The target is an HTH dtxR-type domain-containing protein from Candidatus Altarchaeota, and the sequence shown may be one domain of it. Proteins of the DtxR family are typically metal-responsive transcription regulators.

Target sequence: MLKSEFKNYSKNIEDYLEAIYNIISEKGYVRTKNIAEELNVTPPSVSAMLQKLESEKLIIYEKYSGAVLTDKGKQIAKSIKHRHDTLTKILKVMLVPDAVAKADACKLEHNLSPESINQLTNFVEFIESKKECADLLEEFKNFCETR

The starting design is a 94-residue minibinder.

Starting binder sequence: SEVLEPAEGLSPEQLRRRIRLLARMIAEGFMDDVRAAYPPEEIPEYIRMALHPAERFARHLGYDVEESKRAARRAFERKLRRFLAGEDDDGDDD

Folding the sequences together gives this model.
């Protein structure tokens, strides 16, 4: 997935795509009410955004039924989730508690350039691939505990 | 777990399960409207309305259109029958 694809979509569109992807992953499909509950927004607001996502060819939407992701929508949603997961992992490596890391990842992901996200992704993958990094991170943990 | 996804790469058995999943989504959506408003004189029209989403989603996903329409109708009719008999429990599934 190319990073330039993220630059074409607003934060609100990305939040909806991620929510849709997560709900489908959990329940098998998504209805308007599931999205409204997940994002804590009104059903009319969800319906308006689903029409916009459909106009962008990211979903197929039917008012009385629900939505399905197009291939394009699914790939973008996966990329958004990957960025979110990357930021969450970085924060957890820094010993930020899981719930805080997830919340702060949401705050950060739309404020960082694609270049930064790419390098953070590379850094996480590098750290996870090297056993020497595990020893260093344990030393960091001990450092934090003795301060 | 099973999710709505394009037909490409699915076995015939997996495809049937996906068609049933699509039918459940459509039926639950129309049942939400029935529960909020109870227009029994409009029930045959509601059943026919389920056929449009079934066709549209099926064409997009590569599912058999006629099978998908039949599945959606059956799913909606079954849930509606239960509701009219006083047995419907929102969120209970087939």
């Amino acid at each position: 997935m190319l990073k330039s694809e993220f630059k074409n979509y607003s934060k609100n569109i990305e939040d909806y795509l991620e929510a849709i992807y997560n709900i489908i992953s959990e329940k098998g499909y998504v209805r308007t009410k599931n999205i409204a509950e997940e994002l804590n927004v009104t059903p009319p607001s969800v319906s308006a955004m689903l029409q916009k996502l459909e106009s962008e060819k990211l979903i197929i939407y039917e008012k009385y039924s629900g939505a399905v992701l197009t291939d394009k929508g699914k790939q973008i949603a996966k990329s958004i989730k990957h960025r979110h997961d990357t930021l969450t992992k970085i924060l957890k490596v820094m010993l930020v508690p899981d719930a805080v890391a997830k919340a702060d990842a949401c705050k950060l992901e739309h404020n960082l350039s694609p270049e930064s996200i790419n390098q953070l992704t590379n850094f996480v993958e590098f750290i996870e691939s090297k056993k020497e990094c595990a020893d260093l991170l344990e030393e960091f943990k001990n450092f934090c505990e003795t301060r | 777990s099973e999710v709505l996804e394009p037909a490409e790469g699915l076995s015939p058995e997996q495809l049937r399960r996906r068609i049933r999943l699509l039918a459940r989504m459509i039926a639950e959506g129309f049942m939400d409207d029935v529960r909020a408003a109870y227009p029994p004189e409009e029930i045959p029209e509601y059943i026919r309305m389920a056929l449009h989403p079934a066709e549209r989603f099926a064409r997009h996903l590569g599912y058999d259109v006629e099978e998908s329409k039949r599945a959606a109708r059956r799913a909606f009719e079954r849930k509606l029958r239960r509701f009219l008999a006083g047995e419907d429990d929102d969120g209970d599934d087939d």

The structures and the changes in binding described here all come from a structure prediction model, not from experiment, so whether any of these designs really binds is unknown.

In the computed complex, the binder lays an N-terminal loop and two helices across the target. The loop residues Val3 and Leu4 sit by the target's Ile24 and Gly28, and Leu4 also pairs with Gly28 backbone to backbone. Helix 1 crosses the target loop of Gly28, Tyr29, Val30 and Arg31: binder Leu21, Arg24 and Met25 lie against Tyr29, while Asp32 forms salt bridges with Arg31 and Lys33. Further along, Phe30 and Asp33 meet Tyr64. Helix 2 covers the target's strand residues. There Phe57 rests on Ile60, Glu62 and Val68, Arg56 forms salt bridges with Glu54 and Glu62, and Pro53 lies against Glu62. This design is the first baseline.

### Aspartate 33 to threonine

This substitution is on helix 1, facing the target's Tyr64. Judged against the baseline, the variant's predicted hold on the target is firmer. Asp33 rests against Tyr64, and Thr33 only grazes it, so the gain does not come from added contact. A likely reason is that a negative charge does little for an aromatic neighbor, and threonine removes it. The variant becomes the new baseline, with Thr33 carried forward.

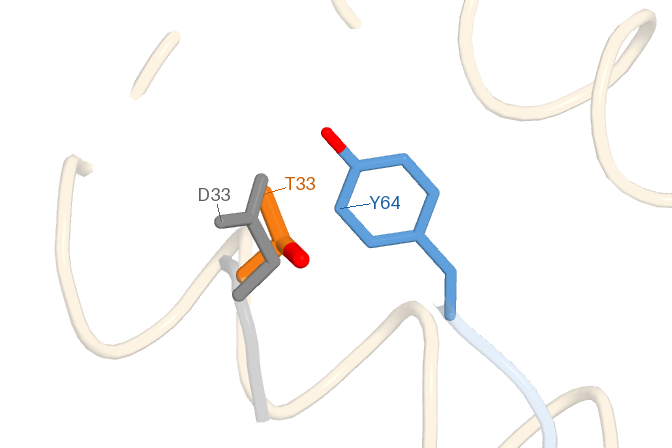
Aspartate 33 to threonine beside the target's Tyr64, with the old side chain in gray, the new one in orange and the target residue in blue. In every panel, a dashed line is a polar contact in that particular model; the text goes by what most predictions agree on, which may be fewer bonds.

### Leucine 4 to phenylalanine, phenylalanine 57 to tyrosine

One substitution is in the N-terminal loop and the other on helix 2. As a variant of the baseline, the pair is predicted to be a far weaker binder. In the baseline, Leu4 pairs with Gly28 through the backbone and covers Tyr29 and Val68, while Phe57 covers Ile60, Glu62, Ala67 and Val68. The model finds no placement it trusts for the variant, so new contacts cannot be read. Tyrosine would bring a polar hydroxyl to a largely nonpolar patch, which may contribute, but the pair does not show which substitution does the damage. The baseline stays.

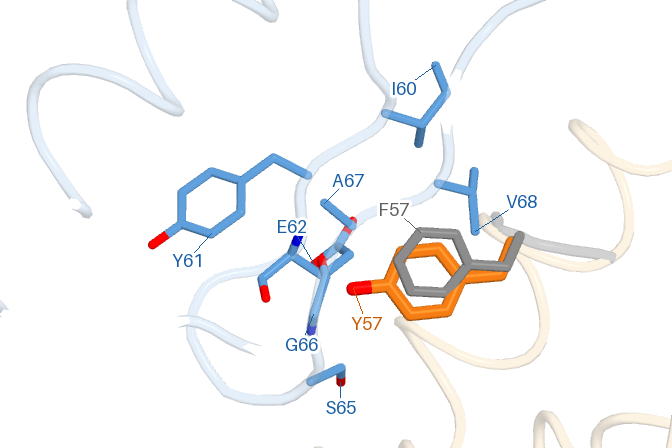
Phenylalanine 57 to tyrosine, with the variant laid onto the earlier design's pose, near target residues Ile60, Tyr61, Glu62, Ser65, Gly66, Ala67 and Val68.

### Methionine 25 to isoleucine, glutamate 28 to asparagine

Both positions are on helix 1, over the target's 28–31 loop. This variant is predicted to behave as a badly compromised binder. In the baseline, Met25 covers Tyr29, Arg31 and Gly66, and Glu28 hydrogen-bonds with Tyr29. The variant's pose is too uncertain to show what replaces these contacts. Asparagine gives up a negative charge close to Arg31, a plausible cost, though the share of each substitution is unknown. The baseline stays.

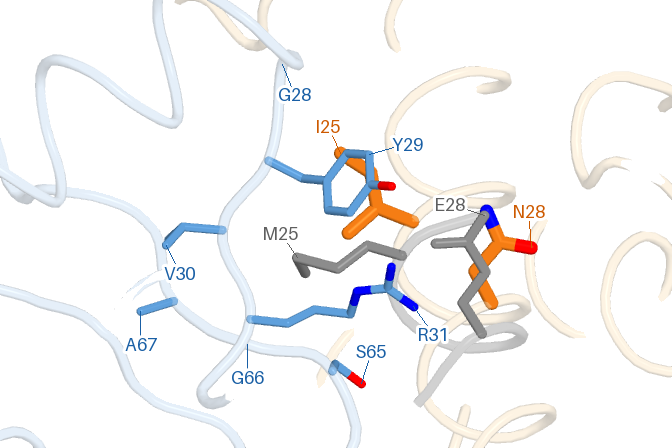
Methionine 25 to isoleucine and glutamate 28 to asparagine near target residues Gly28, Tyr29, Val30, Arg31, Ser65, Gly66 and Ala67.

### Glycine 29 to aspartate, phenylalanine 57 to tyrosine

The helix 2 change to tyrosine returns, now with a substitution on helix 1. Judged against the baseline, the variant's predicted hold on the target is much looser. Gly29 lies only at the edge of Arg31 and Tyr64, whereas Phe57 is well buried against Ile60, Glu62, Ala67 and Val68. Again the model settles on no reliable pose. Tyrosine 57 now appears in two greatly weakened pairs, which fits the idea that its added polarity is unwelcome here, but neither pair isolates it. The baseline stays.

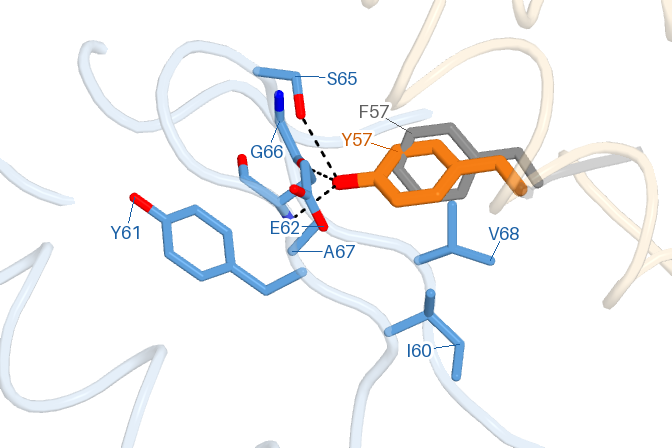
Phenylalanine 57 to tyrosine near target residues Ile60, Tyr61, Glu62, Ser65, Gly66, Ala67 and Val68.

### Arginine 56 to leucine

This single substitution is on helix 2, beside the target's acidic Glu54 and Glu62. As a variant of the baseline, it is predicted to bind about equally well. Arg56 makes salt bridges with both glutamates, a hydrogen bond to the backbone of Tyr61, and contact with Ile60. Leu56 keeps only the contact with Ile60. Nearby, Leu4 loses Val68 and Phe57 loses Ala67. Leucine's nonpolar match to Ile60 may offset part of the loss, but the contacts do not fully explain why so little changes. The baseline keeps Arg56.

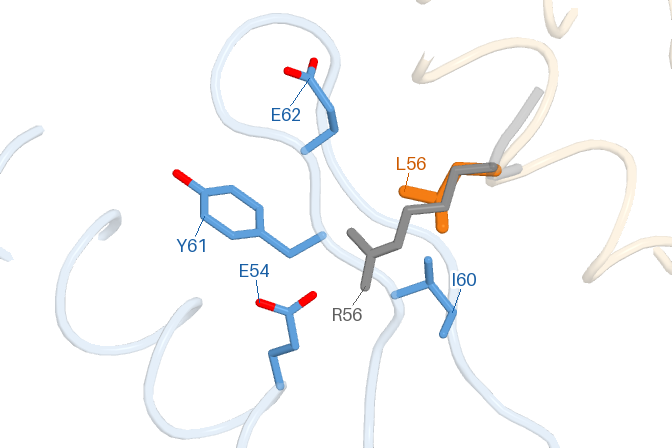
Arginine 56 to leucine near target residues Glu54, Ile60, Tyr61 and Glu62.

### Glutamate 2 to leucine, aspartate 32 to glutamine

One substitution is near the start of the loop and the other on helix 1. The variant is expected to be a severely compromised binder. Glu2 only skims Gly28, and Leu2 does little more, skimming Lys27 and Gly28. Asp32 makes salt bridges with Arg31 and Lys33, while Gln32 keeps just a faint touch on each. Ile26 and Pro53 gain contact with Ser65, but Leu4 loses Tyr29 and Phe57 loses Ala67. The probable reason is that uncharged glutamine cannot form salt bridges, although the pair leaves this unproven. The baseline stays.

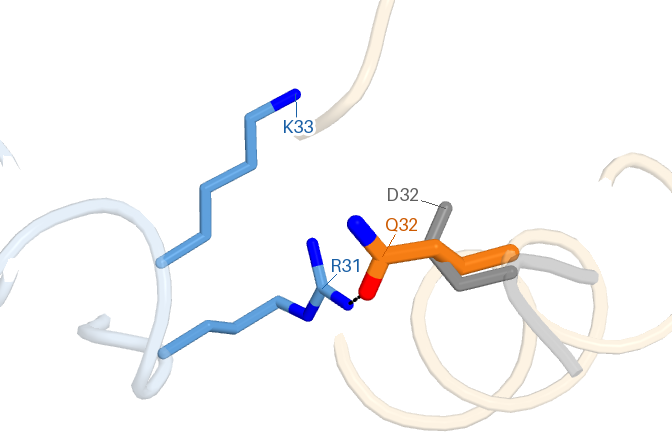
Aspartate 32 to glutamine near target residues Arg31 and Lys33.

### Aspartate 32 to leucine

Here position 32 changes alone. Judged against the baseline, the variant's predicted hold on the target is far looser. Both salt bridges, to Arg31 and Lys33, disappear, and Leu32 finds no lasting contact of its own. Glu28 picks up a salt bridge with Arg31 and Thr33 settles against Tyr64, while Met49 lets go of Tyr64. These gains evidently do not compensate. A nonpolar side chain facing two positive charges offers them nothing, which probably accounts for the loss. The baseline keeps Asp32.

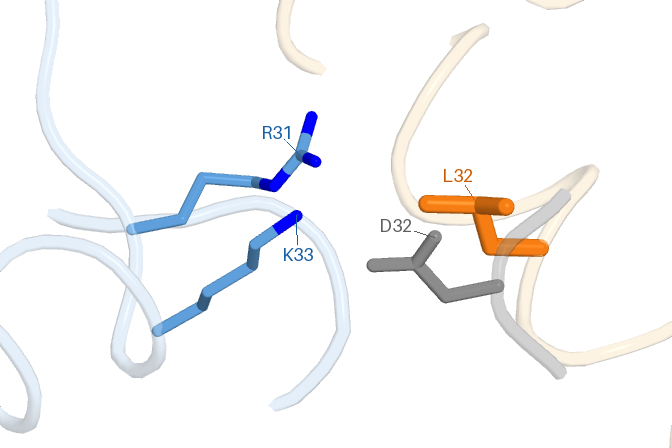
Aspartate 32 to leucine near target residues Arg31 and Lys33.

### Methionine 25 to isoleucine, isoleucine 26 to leucine

These neighbors are on helix 1. As a variant of the baseline, the pair is predicted to be a much weaker binder. Met25 covers Tyr29, Arg31 and Gly66, while Ile26 just reaches Tyr64 and Ser65. No trustworthy pose emerges for the variant. Isoleucine 25 has now appeared in two greatly weakened pairs, so the different shape of its side chain is a suspect, but not an isolated one. The baseline stays.

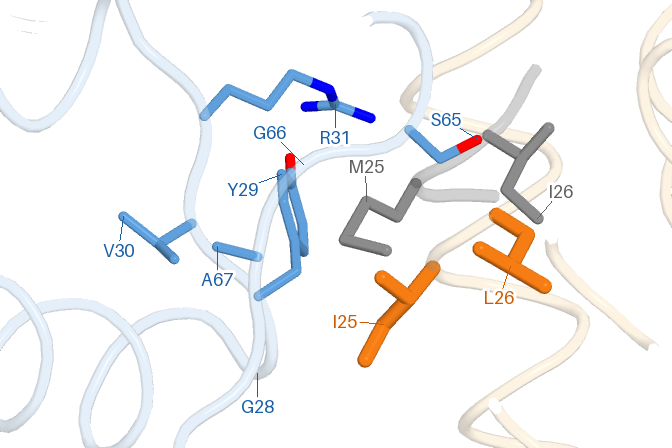
Methionine 25 to isoleucine and isoleucine 26 to leucine near target residues Gly28, Tyr29, Val30, Arg31, Ser65, Gly66 and Ala67.

### Arginine 24 to methionine, threonine 33 to methionine

Both substitutions are on helix 1, one near Tyr29 and the other near Tyr64. The variant is predicted to behave as an improved binder. Arg24 rests on Tyr29, and Met24 loses that contact. Met33, by contrast, lies fully against Tyr64, which Thr33 only grazes. Leu4 shifts from Gly28 and Tyr29 to Tyr21, Ile24 and Ser25, and Val3 leaves Ser25. Methionine's larger nonpolar surface beside Tyr64 is a reasonable explanation, though the two changes are not separated. The new baseline carries both Met24 and Met33.

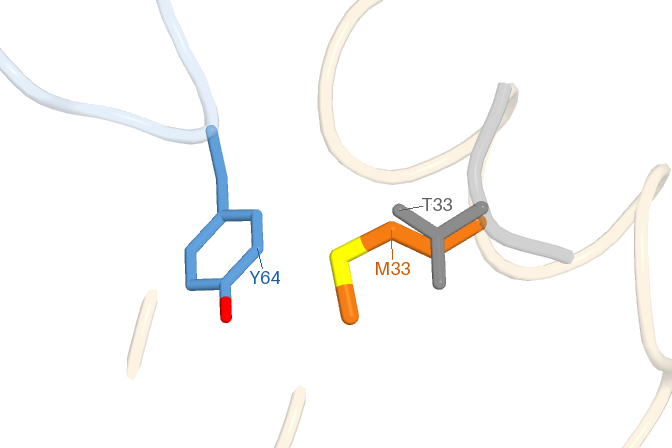
Threonine 33 to methionine beside the target's Tyr64.

### Isoleucine 26 to phenylalanine, glycine 29 to glutamate

Both positions are on helix 1, close to the target's Tyr64. Judged against the baseline, the variant's predicted hold on the target is very much looser. Ile26 lightly meets Tyr64 and Ser65, and Gly29 lightly meets Arg31 and Tyr64. The variant has no dependable pose. Both substitutions add bulk where the helix runs close to the target, so crowding is a possible cause, with no way to divide it between them. The baseline stays.

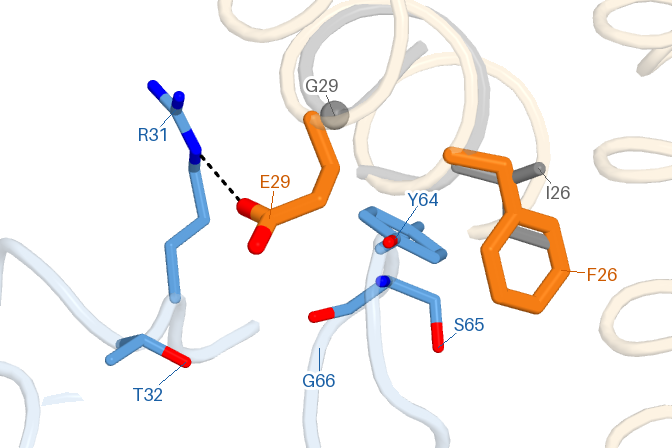
Isoleucine 26 to phenylalanine and glycine 29 to glutamate near target residues Arg31, Thr32, Tyr64, Ser65 and Gly66.

### Proline 53 to glutamate

This single substitution is on helix 2, against the target's Glu62. As a variant of the baseline, it is predicted to be a far weaker binder. Pro53 rests on Glu62. Glu53 does too, and adds a hydrogen bond with Ser65, but it brings a second negative charge close to Glu62. Leu4 moves back to Gly28, Tyr29 and Val68, leaving Tyr21, Ile24 and Ser25. Like charges side by side are a plausible cost, yet the contacts do not explain so large a drop. The baseline keeps Pro53.

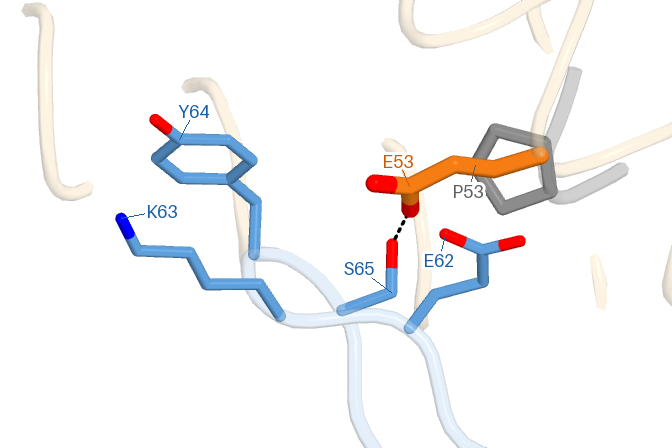
Proline 53 to glutamate near target residues Glu62, Lys63, Tyr64 and Ser65.

### Glutamate 28 to aspartate, arginine 56 to lysine

Each substitution keeps its charge, one on helix 1 and one on helix 2. The variant is expected to behave as a binder equivalent to the baseline. Glu28 bonds through its backbone to Arg31; Asp28 instead hydrogen-bonds with Tyr29 and still lies against Arg31. Lys56 retains the salt bridges with Glu54 and Glu62, the hydrogen bond to the backbone of Tyr61 and the contact with Ile60. Leu4 returns to Gly28 and Tyr29. Preserved charge probably explains the even result. The baseline stays.

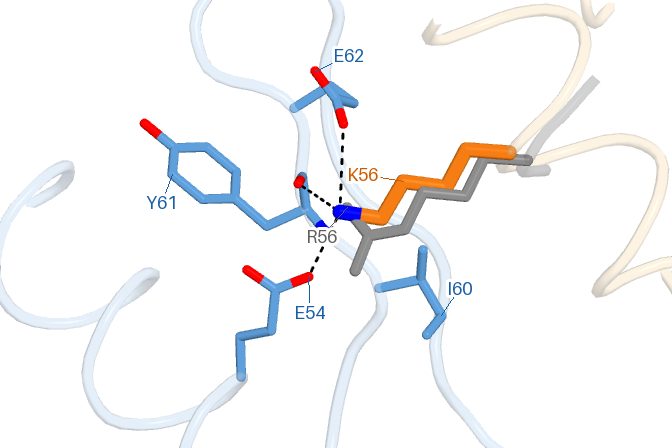
Arginine 56 to lysine near target residues Glu54, Ile60, Tyr61 and Glu62.

### Leucine 21 to methionine, glycine 29 to alanine

Both substitutions on helix 1 are modest in size. Judged against the baseline, the variant's predicted hold on the target is much looser. Yet Met21 sits more firmly on Gly28 and Tyr29 than Leu21 does, and Ala29 gains contact with Ser65. Leu4 recovers its backbone pairing with Gly28 but leaves Tyr21, Ile24 and Ser25. The contacts do not explain the result, and the pair does not assign it. The baseline stays.

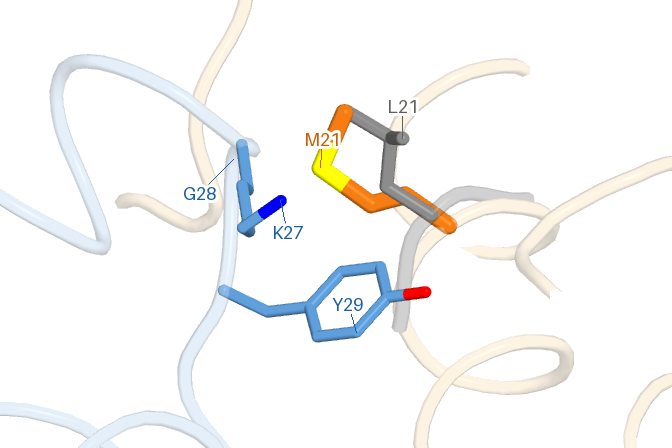
Leucine 21 to methionine near target residues Lys27, Gly28 and Tyr29.

### Methionine 33 to phenylalanine, histidine 60 to tyrosine

One substitution faces Tyr64 from helix 1, and the other is on helix 2. As a variant of the baseline, the pair is predicted to bind about as well. Phe33 keeps the contact with Tyr64. His60 touches Ile60 and Thr70 and bonds to the backbone of Leu69; Tyr60 keeps both neighbors, adds Val68, and bonds to the backbone of Asp71 instead. Glu5 gains a salt bridge with Lys74, and Leu4 returns to Gly28 and Tyr29. Similar contacts at both positions probably account for the similar outcome. The baseline stays.

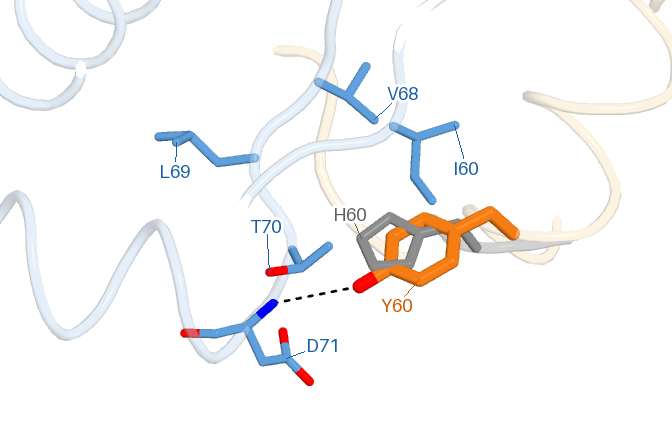
Histidine 60 to tyrosine near target residues Ile60, Val68, Leu69, Thr70 and Asp71.

### Methionine 33 to arginine, proline 53 to aspartate

These positions flank the Tyr64 region from the two helices. The variant is predicted to behave as an improved binder. Arg33 still lies against Tyr64. Asp53 stays by Glu62 despite the like charge, and it gains contact and a hydrogen bond with Ser65. Leu4 returns to Gly28, Tyr29 and Val68. Arginine's long, positively charged side chain is compatible with an aromatic partner, which may help, but the pair does not reveal which change matters. The new baseline carries both Arg33 and Asp53.

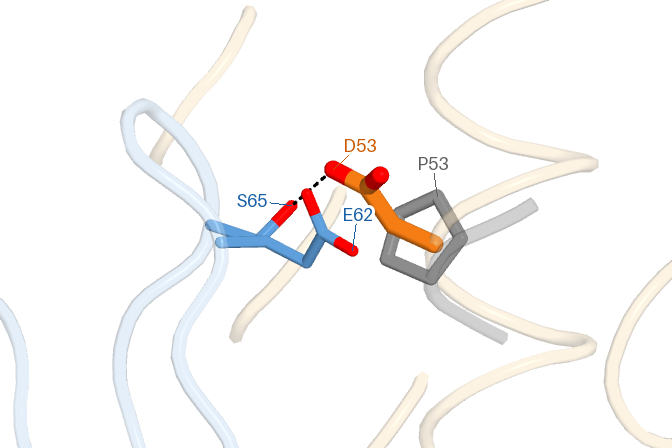
Proline 53 to aspartate near target residues Glu62 and Ser65.

### Phenylalanine 30 to valine

This single substitution is on helix 1, facing Tyr64. Judged against the baseline, the variant's predicted hold on the target is looser. Phe30 lies against Tyr64; Val30 makes no lasting contact with the target, and Ile26 also lets go of Ser65. Valine is smaller and not aromatic, so it probably leaves Tyr64 less well covered. The baseline keeps Phe30.

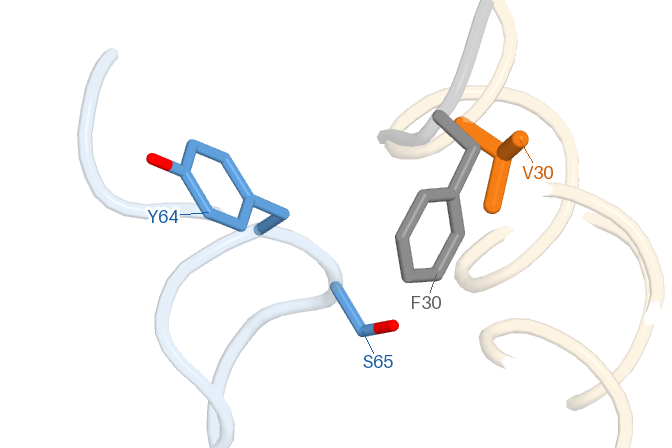
Phenylalanine 30 to valine near target residues Tyr64 and Ser65.

### Glutamate 2 to serine, histidine 52 to asparagine

Both positions are at the rim, one in the loop and one on helix 2. As a variant of the baseline, the pair is predicted to be an equally effective binder. Glu2 only brushes Gly28 and His52 only brushes Glu62; their replacements touch nothing consistently. Leu4 swaps Gly28 and Tyr29 for Tyr21, Ile24 and Ser25, and Val3 leaves Ile24. With so little contact to lose, an even result is unsurprising. The baseline stays.

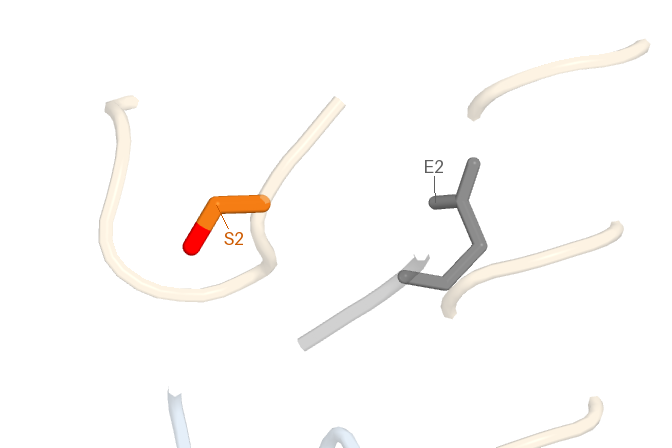
Glutamate 2 to serine, with the old binder laid onto the new pose and no target residue close enough to be drawn.

### The final design and what the target wants

The best design overall is the last baseline, which differs from the start by Met24, Arg33 and Asp53. It is predicted to bind far better than the starting design, with a confidently modelled interface.

Final binder sequence: SEVLEPAEGLSPEQLRRRIRLLAMMIAEGFMDRVRAAYPPEEIPEYIRMALHDAERFARHLGYDVEESKRAARRAFERKLRRFLAGEDDDGDDD

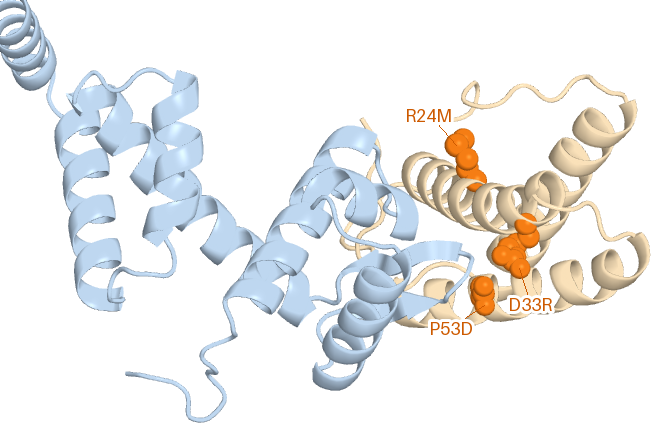
The whole final complex, with the target in pale blue, the binder in pale orange, and the side chains that differ from the start as orange spheres.

For this target, the predictions favor an acid at binder position 32, where Asp32 answers Arg31 and Lys33. Leucine there is greatly weakening on its own, and glutamine is too in a pair. They also favor an aromatic side chain at position 30 against Tyr64, since valine alone loses ground. At position 33, also facing Tyr64, they favor losing the negative charge: threonine helps alone, while methionine and arginine appear in improved pairs.

On helix 2, Phe57 suits the nonpolar surface around Ile60, Ala67 and Val68, and tyrosine there is best avoided, though it was tried only in pairs. Position 56 is tolerant: arginine and leucine score alike in the predictions, and lysine holds up in a pair. Position 53 is subtle. Glutamate alone is greatly weakening, yet aspartate belongs to an improved pair, so charge near Glu62 does not settle the matter by itself.

On helix 1, the predictions favor leaving Met25 and Gly29 alone, with the caution that every change at either came with a partner. Leu4 moves between two sets of neighbors in better, worse and unchanged variants alike, so its position is a poor guide to predicted binding.